# Reading an antibody interface with the carbon storage regulator

The target is the carbon storage regulator from Pseudomonadota: MSYLVLTRREGEQITLRVQPGTDADDLLAQLLLDGITVTVTAVENGRARIGIDAPSDLQILRSELESR

The starting antibody Fv, numbered sequentially along each chain, is: VH: EVKLVESGGGLVKPGGSLKLSCAASGFNFSRRRMSWVRQTADKRLEWVASINSEGNTDYSGSVKGRFTISRDIARNILYLQMSSLRSEDTAMYYCARILSNRPRFYYWGQGTLVTVSA VL: DVVVTQTPLSLPVSLGDQASISCRSSQSLLDPFGNNLLEWYLQKPGQSPKLLIYKASNLISGVPDRFSGSGSGTDFTLKISRVEAEDLGVYYCFQGGHSSLTFGGGTKLEIK

Here is the predicted structure of the unmutated complex.
């Protein structure tokens, strides 16, 4: 199960990328079966708490962590 | 493409042991949740056991404590070690790959027959 | 454990007939997002089971549109609008929305 909880402010990004070595047909089937669900779980003090549930073949990245 | 081939079935006496194998190919074995599902002579299907990408296992109540699911990632083999076998364990045993984040058995092997008889 | 009960156990039909198979769950299969976590499988003679329908009503790619699934919560139905010879076999409903994973007892679709 691929589930991530993170906090974003206005203008900040979340990037979904395909895991290296992923079979395209498997990924398409996962998207048709599961989809991608994004939930705003809380909004407070200019921040959104975001839950992301995505197929395991997707990486979920915050923009400030991509350089790492 | 995706291929799942079970082996190791046979005739065994009650109380005996047997180890099933499922050779897997055509997908990233280490990243997929795998299951054993069995079909008895009356055509009923029963989930037996699952192992996830982290190696965590889960078992049906009917086999817990007697069966062990495991895998060899280097060789792409899923195993089912069966012990303390009973006549009600007689079934065709299928290897299945779960593709979804829910237990949906998207790919199935051809099955291997286990007969438990005195 | 959650019990799913199929009716009928045997369904004799003539080719071209409509077929209807019922699956009833002892507990609701509705998840918090409004999805019904019920699947349908078909096992044709001499073959392994294949996933046919997911989330009660969604056809797997390649499944003919003469198949449809419906229902919500505890009561579900699979229908075939015009039965063809390739549709014969045993149909199973399946629930995986609870800690137990359970199949229905199967419905054999066969020629009358």
């Amino acid at each position: 199960m691929s589930y991530l909880v993170l906090t974003r402010r206005e203008g900040e990004q979340i990037t979904l990328r395909v895991q290296p070595g992923t079979d395209a047909d498997d990924l398409l089937a996962q998207l048709l079966l599961d989809g991608i669900t994004v939930t705003v779980t809380a909004v407070e003090n200019g921040r959104a708490r975001i839950g992301i549930d995505a197929p395991s073949d997707l990486q979920i990245l915050r923009s400030e962590l991509e350089s790492r | 493409e995706v291929k799942l081939v079970e082996s190791g079935g046979g005739l065994v006496k009650p109380g005996g042991s047997l180890k099933l194998s499922c050779a897997a190919s055509g997908f990233n074995f280490s990243r997929r949740r795998m299951s054993w599902v069995r079909q008895t002579a009356d055509k009923r299907l029963e989930w037996v056991a699952s192992i996830n990408s982290e190696g965590n296992t889960d078992y049906s109540g009917s086999v817990k404590g007697r069966f062990t699911i495991s895998r060899d990632i280097a060789r792409n083999i899923l195993y089912l070690q069966m012990s303390s076998l009973r006549s009600e364990d007689t079934a065709m045993y299928y290897c299945a790959r779960i593709l979804s984040n829910r237990p949906r058995f998207y790919y199935w092997g051809q099955g291997t027959l286990v007969t438990v008889s005195a | 454990d959650v019990v799913v009960t199929q009716t009928p156990l045997s369904l004799p039909v003539s080719l071209g007939d409509q077929a209807s198979i019922s699956c009833r769950s002892s507990q609701s299969l509705l998840d918090p997002f409004g999805n019904n976590l019920l699947e349908w499988y078909l096992q044709k003679p001499g073959q392994s089971p294949k996933l046919l329908i997911y989330k009660a009503s969604n056809l797997i790619s390649g499944v003919p549109d003469r198949f449809s699934g419906s229902g919500s919560g505890t009561d579900f139905t699979l229908k075939i609008s015009r039965v063809e010879a390739e549709d014969l076999g045993v149909y199973y409903c399946f629930q995986g929305g609870h800690s137990s994973l359970t199949f229905g007892g199967g419905t054999k679709l066969e020629i009358k």

Every structure and outcome here is a model's prediction, not an experimental measurement.

## 1. VH Arg31 and Leu99

Would tryptophan in place of VH Arg31, with valine in place of VH Leu99, be a gain or a loss for predicted binding? A loss.

At the start, VH Arg31 forms a salt bridge with the target's Asp57, and VH Leu99 rests against the target's helix at Asp26, Ala29 and Gln30. This candidate cannot be placed reliably. Losing the charge or shortening the leucine could each be responsible, and the starting sequence remains the working design.

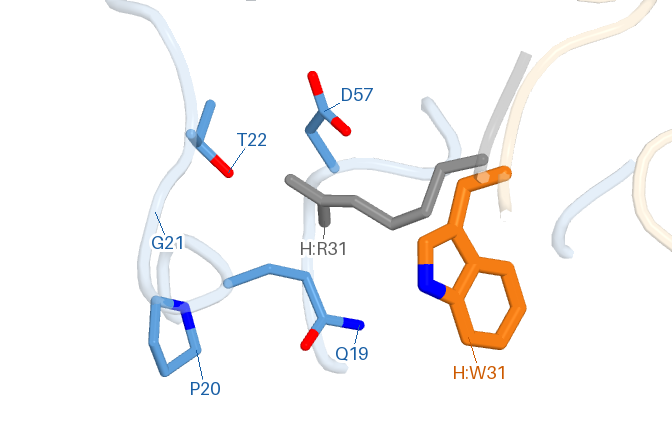
Tryptophan in place of VH Arg31, overlaid on the earlier pose near target Pro20 and Asp57, with the old side chain gray, the new one orange and target residues blue. Throughout, dashed lines are the polar contacts of just the one model drawn; the discussion ignores those that don't recur across predictions.

## 2. VH Thr57 and Tyr106

How do isoleucine in place of VH Thr57 and aspartate in place of VH Tyr106 affect affinity? Predicted affinity increases.

VH Tyr106 lay against the target's Leu33, whereas neither new residue makes a steady contact. VH Arg31 gains a hydrogen bond to the backbone of target Pro20, while VH Asn101 lets go of target Asp34. These contacts do not readily explain the improvement. Both swaps enter the working design.

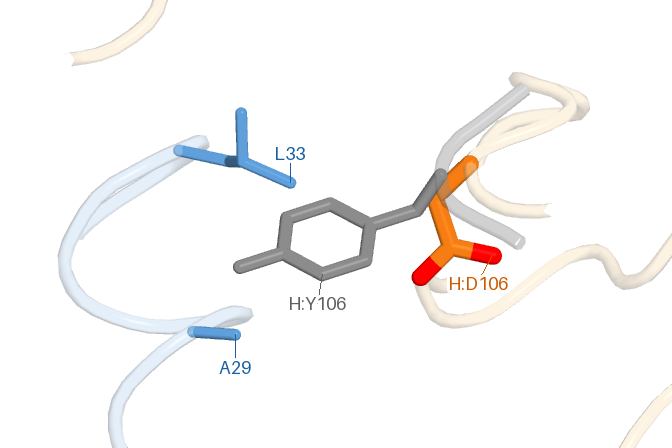
Aspartate in place of VH Tyr106, with target Ala29 and Leu33.

## 3. VH Leu99

Judge the candidate with tyrosine in place of VH Leu99: does predicted binding drop? Yes, it drops.

Leucine, in CDR-H3, fits against the target's Asp26, Ala29 and Gln30; with tyrosine, no dependable pose emerges. The large, rigid ring probably fits this helix surface poorly. Leucine stays.

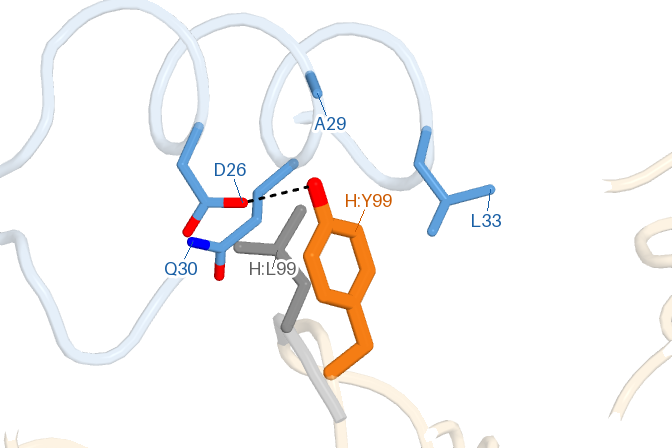
Tyrosine in place of VH Leu99, with target Asp26, Ala29, Gln30 and Leu33.

## 4. VL Phe33 and Tyr54

Would isoleucine in place of VL Phe33, with phenylalanine in place of VL Tyr54, be a predicted gain or loss? A gain.

VL Phe33 covered the target's Tyr3, Thr37, Thr39 and Asp53; isoleucine keeps only Thr37. At framework position VL 54, phenylalanine gives up a hydrogen bond to the backbone of target Leu32 but packs against Leu32 and Leu33. Meanwhile VH Ser100 settles onto target Leu33 and VH Asn101 regains target Asp34, so the benefit may come through better seating of CDR-H3. Both swaps are kept.

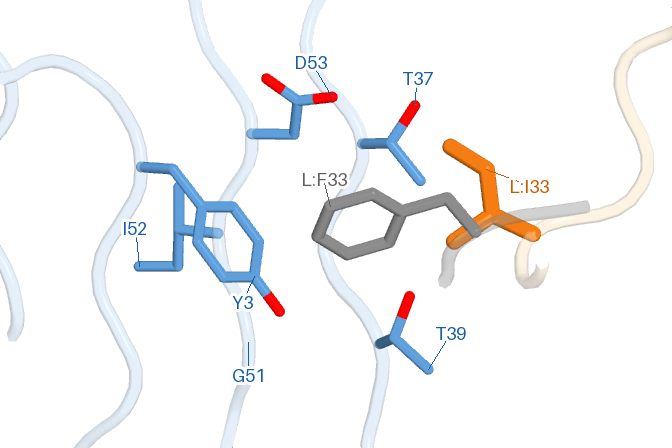
Isoleucine in place of VL Phe33, with target Tyr3, Thr37, Thr39 and Asp53.

## 5. VH Asn28 and Asn101

What do serine in place of VH Asn28 and tyrosine in place of VH Asn101 do to affinity? Predicted affinity falls sharply.

VH Asn28 only grazes the target's Gly21. VH Asn101, however, hydrogen-bonds with target Asp34 and the backbones of Ala54 and Ser56, and leans on Pro55. The candidate has no reliable pose. Crowding that polar network with a ring is the likelier cause, though the swaps are not separated. Neither is kept.

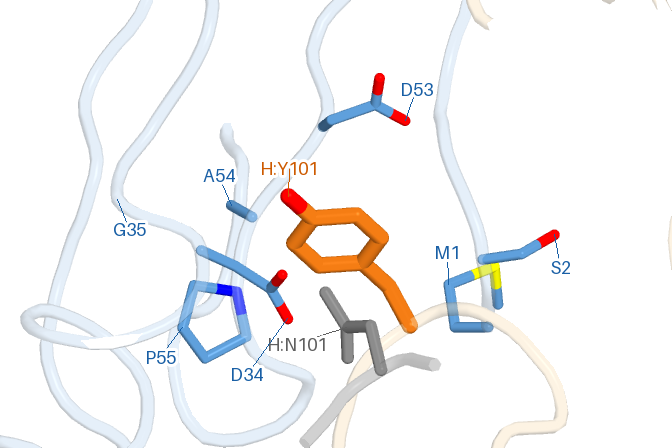
Tyrosine in place of VH Asn101, with target Asp34, Ala54 and Pro55.

## 6. VH Phe27 and Asn28

With tyrosine in place of VH Phe27 and aspartate in place of VH Asn28, does predicted binding drop? Yes, it drops.

The original CDR-H1 residues brush the target's Asp26 and Gly21, respectively; their replacements hold no steady contact. VH Arg31 gains a hydrogen bond to the backbone of target Gly21, but VH Asn101 stops packing against target Asp34. Added negative charge may be unwelcome near this acidic surface. The working design is unchanged.

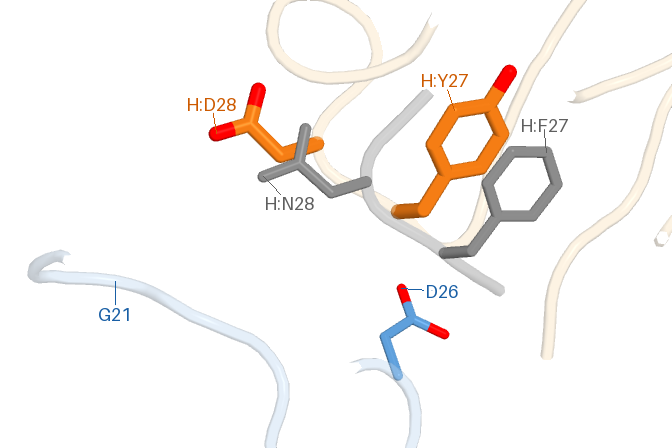
Tyrosine in place of VH Phe27 and aspartate in place of VH Asn28, with target Gly21 and Asp26.

## 7. VH Arg104 and VL Ile33

Would phenylalanine in place of VH Arg104, with threonine in place of VL Ile33, be a predicted gain or loss? A large gain.

VH 104 trades a salt bridge with the target's Asp34 for packing against its Leu33, which VH Leu99 now reaches too. VL 33 leaves target Thr37 and lightly touches Tyr3 and Asp53. Around target Asp26, VH Asn28 adds a backbone hydrogen bond and VH Arg32 packs in as VH Leu99 withdraws. Burying the target's leucine plausibly outweighs the salt bridge, but the credit belongs to the pair. Both swaps carry forward.

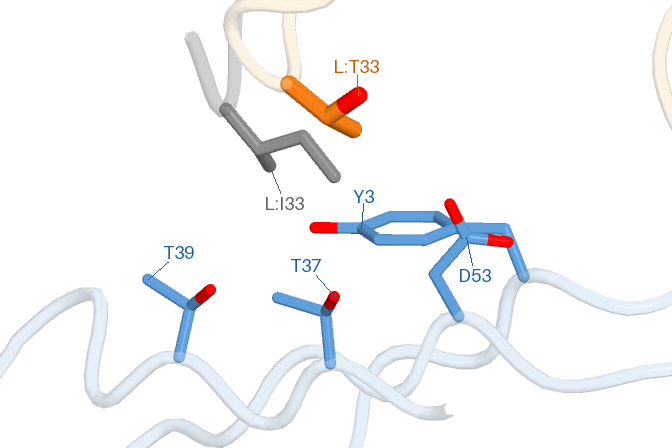
Threonine in place of VL Ile33, with target Tyr3, Thr37 and Asp53.

## 8. VH Asn101 and VL Phe54

How does affinity respond to serine in place of VH Asn101 and valine in place of VL Phe54? Predicted affinity decreases greatly.

The asparagine engages the target's Ser2, Asp34, Asp53 and Ala54; serine retains only the backbone hydrogen bond to Asp34. Valine loses the ring's contact with target Leu33. Salt bridges from VH Arg102 to target Asp53 and from VL Lys55 to target Asp34 also disappear. Both replacements seem too short, and both are discarded.

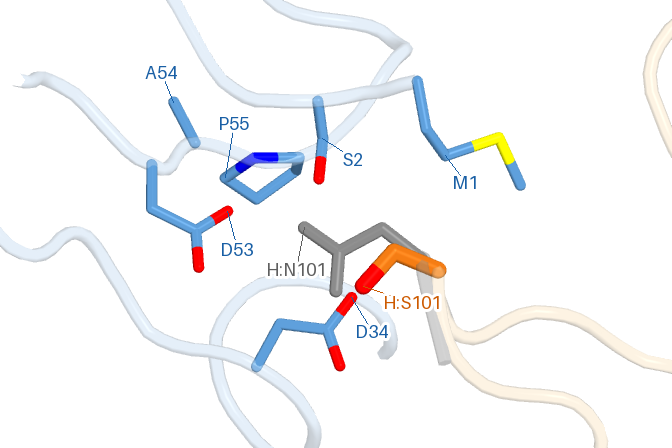
Serine in place of VH Asn101, with target Ser2, Asp34, Asp53 and Ala54.

## 9. VH Asn101

Consider aspartate in place of VH Asn101: does predicted binding drop? Yes, steeply.

The shape is nearly the same, yet no convincing pose remains. Asparagine's amide can donate hydrogen bonds to the target's Asp53 and the backbone of Ala54. Aspartate cannot, and it brings negative charge close to target Asp34 and Asp53, which probably repel it. Asparagine stays.

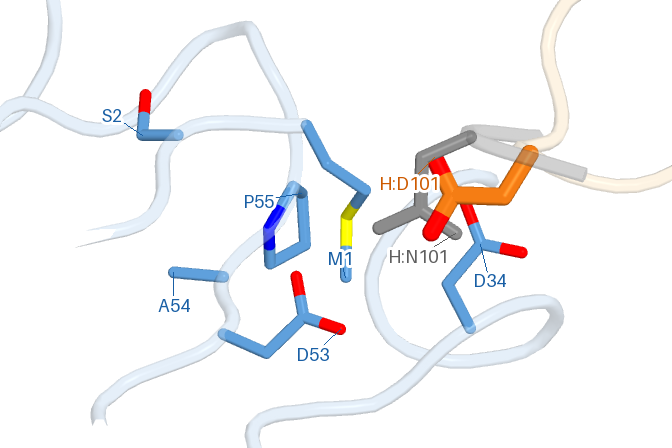
Aspartate in place of VH Asn101, with target Asp34, Asp53 and Ala54.

## 10. VH Phe104 and VL Phe54

Would glutamate in place of VH Phe104, with glycine in place of VL Phe54, be a predicted gain or loss? A heavy loss.

Both rings press against the target's Leu33. Glutamate still reaches it but sits near the like charge of target Asp34, while glycine scarcely makes contact. VL Lys55 and VL Asn58 find new hydrogen bonds to the target's backbone, but VH Asn28, Ser100 and Asn101 each lose a contact. Repulsion and lost hydrophobic cover probably both contribute. The working design keeps its rings.

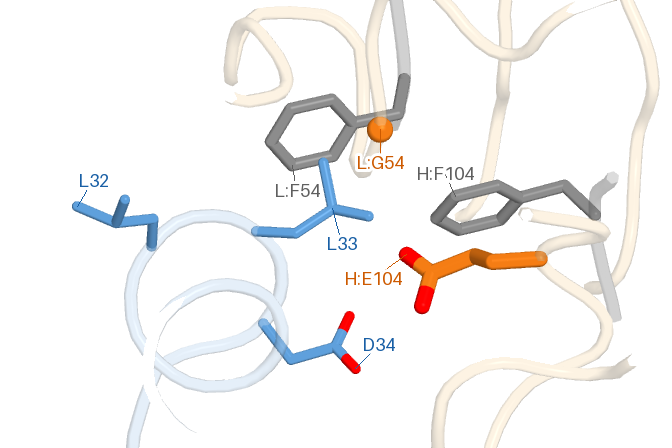
Glutamate in place of VH Phe104 and glycine in place of VL Phe54, with target Leu32, Leu33 and Asp34.

## 11. VL Phe54

What effect does tyrosine in place of VL Phe54 have on affinity? Predicted affinity increases.

The ring still packs against the target's Leu33, and the hydrogen bond to the backbone of Leu32 returns, presumably through the hydroxyl. VL Lys55 loses its salt bridge with target Asp34. This lone reversal suggests that candidate 4 owed its gain to the swap at VL 33. Tyrosine rejoins the working design.

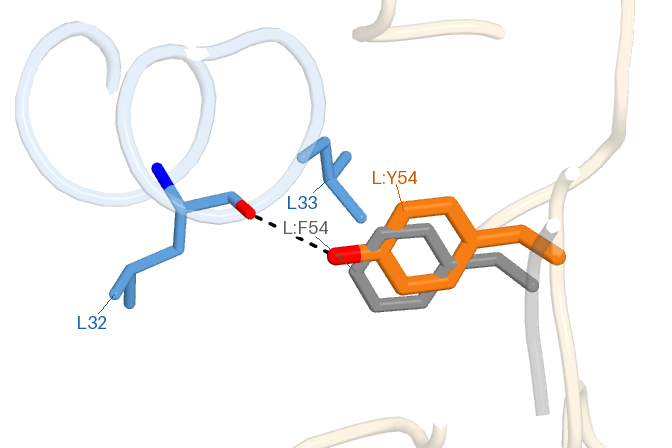
Tyrosine in place of VL Phe54, with target Leu32 and Leu33.

## 12. VL Asn35 and Tyr54

With leucine in place of VL Asn35 and threonine in place of VL Tyr54, does predicted binding drop? Yes, it drops.

Where asparagine grazed the target's Asp53, leucine packs against Thr37 and Asp53. Threonine abandons target Leu32 and Leu33 and only skims Asp34. The pose shifts: CDR-H3 picks up contacts, but VH Asn28 and Arg31 lose hydrogen bonds to target Asp26, Pro20 and Thr22. The new packing apparently fails to replace those anchors, and neither swap is kept.

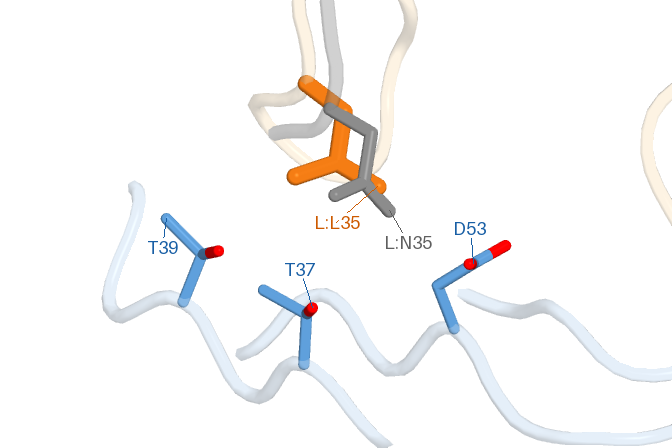
Leucine in place of VL Asn35, with the old binder overlaid on the new pose beside target Thr37, Thr39 and Asp53.

## 13. VH Asp106

Would asparagine in place of VH Asp106 be a predicted gain or loss? A large loss.

The aspartate has no steady contact with the target, yet this candidate cannot be positioned with confidence. Contacts offer no explanation; the charge may help shape CDR-H3 from within the antibody. Aspartate stays.

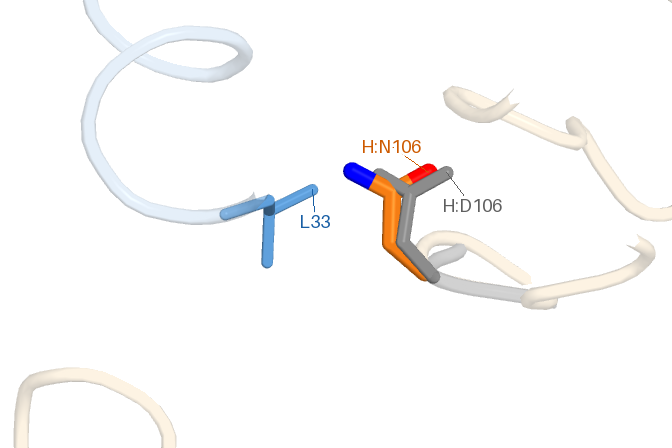
Asparagine in place of VH Asp106, overlaid on the earlier pose near target Leu33.

## 14. VH Arg31 and Ser100

How do serine in place of VH Arg31 and asparagine in place of VH Ser100 change affinity? Predicted affinity falls sharply.

VH Arg31 hydrogen-bonds to the target's Thr22 and Pro20 backbone and pairs with Asp57. VH Ser100 nestles against target Leu33 and hydrogen-bonds to Asp34. No reliable pose survives the swaps. Serine lacks arginine's reach and charge, and asparagine may crowd its site, so either could be to blame. Both are set aside.

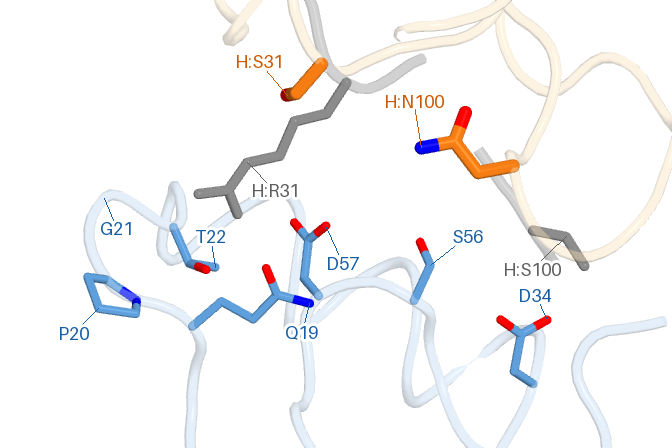
Serine in place of VH Arg31 and asparagine in place of VH Ser100, overlaid on the earlier pose with target Pro20, Thr22, Asp34 and Asp57.

## 15. VH Asn101 and VL Lys55

Judge lysine in place of VH Asn101, with histidine in place of VL Lys55: does predicted binding drop? Yes, by a wide margin.

The new lysine holds the target's Asp34 and forms a salt bridge with Asp53, but misses Ser2 and Ala54, and VH Arg102 loses its own bridge to target Asp53. Histidine keeps a faint touch on target Leu33 but none on Asp34. VH Arg97 gains a bridge to target Asp26, while VH Asn28 and Leu99 each lose a contact. The lysine may merely displace an existing charge pair. Neither swap is adopted.

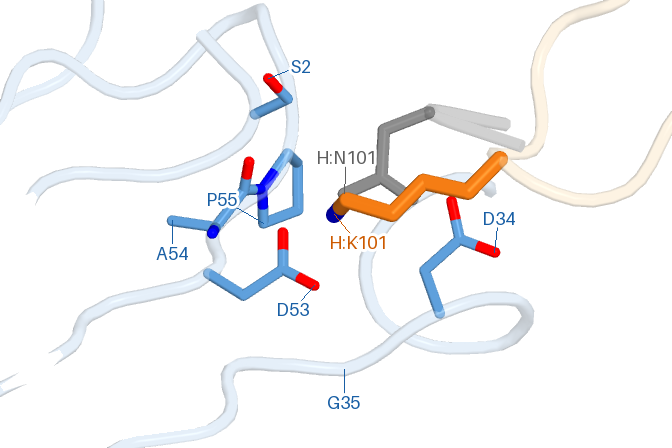
Lysine in place of VH Asn101, with target Ser2, Asp34, Asp53 and Ala54.

## What this target wants from a binder

The best design is candidate 11, predicted to bind far better than the start and with a confidently modelled interface. It carries the new residues VH Ile57, VH Phe104, VH Asp106 and VL Thr33: VH: EVKLVESGGGLVKPGGSLKLSCAASGFNFSRRRMSWVRQTADKRLEWVASINSEGNIDYSGSVKGRFTISRDIARNILYLQMSSLRSEDTAMYYCARILSNRPFFDYWGQGTLVTVSA VL: DVVVTQTPLSLPVSLGDQASISCRSSQSLLDPTGNNLLEWYLQKPGQSPKLLIYKASNLISGVPDRFSGSGSGTDFTLKISRVEAEDLGVYYCFQGGHSSLTFGGGTKLEIK

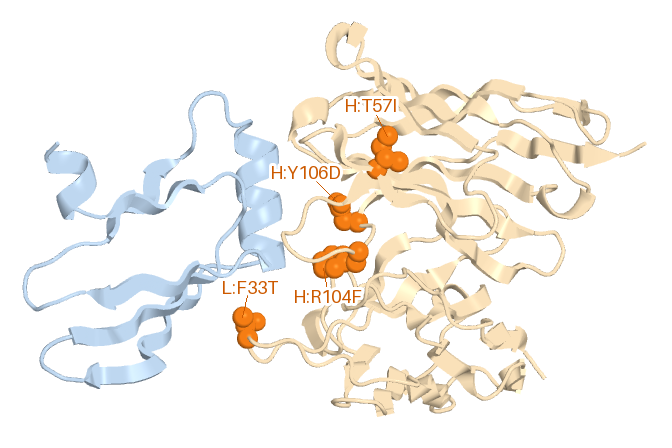
The final complex, with the target pale blue, the binder pale orange and side chains that differ from the start as orange spheres.

The predictions favor hydrophobic cover around the target's Leu33: a medium-sized leucine at VH 99, a ring at VH 104, and tyrosine at VL 54, which also bonds to the backbone of target Leu32. A smaller residue than phenylalanine appears to suit VL 33, near target Tyr3.

Around that patch, they favor positive charges and hydrogen-bond donors facing the target's Asp26, Asp34, Asp53 and Asp57. VH Arg31, Arg32 and Arg102 supply the salt bridges, while the compact, neutral VH Ser100 and Asn101 supply hydrogen bonds. VH Asp106 is worth keeping despite its lack of steady contact.

They disfavor tyrosine at VH 99, aspartate at VH 101 and removing the charge at VH 106. With less certainty, because the swaps came in pairs, they also argue against other replacements for VH Asn101, losing VH Arg31, acids at VH 28 or 104, and small side chains at VL 54.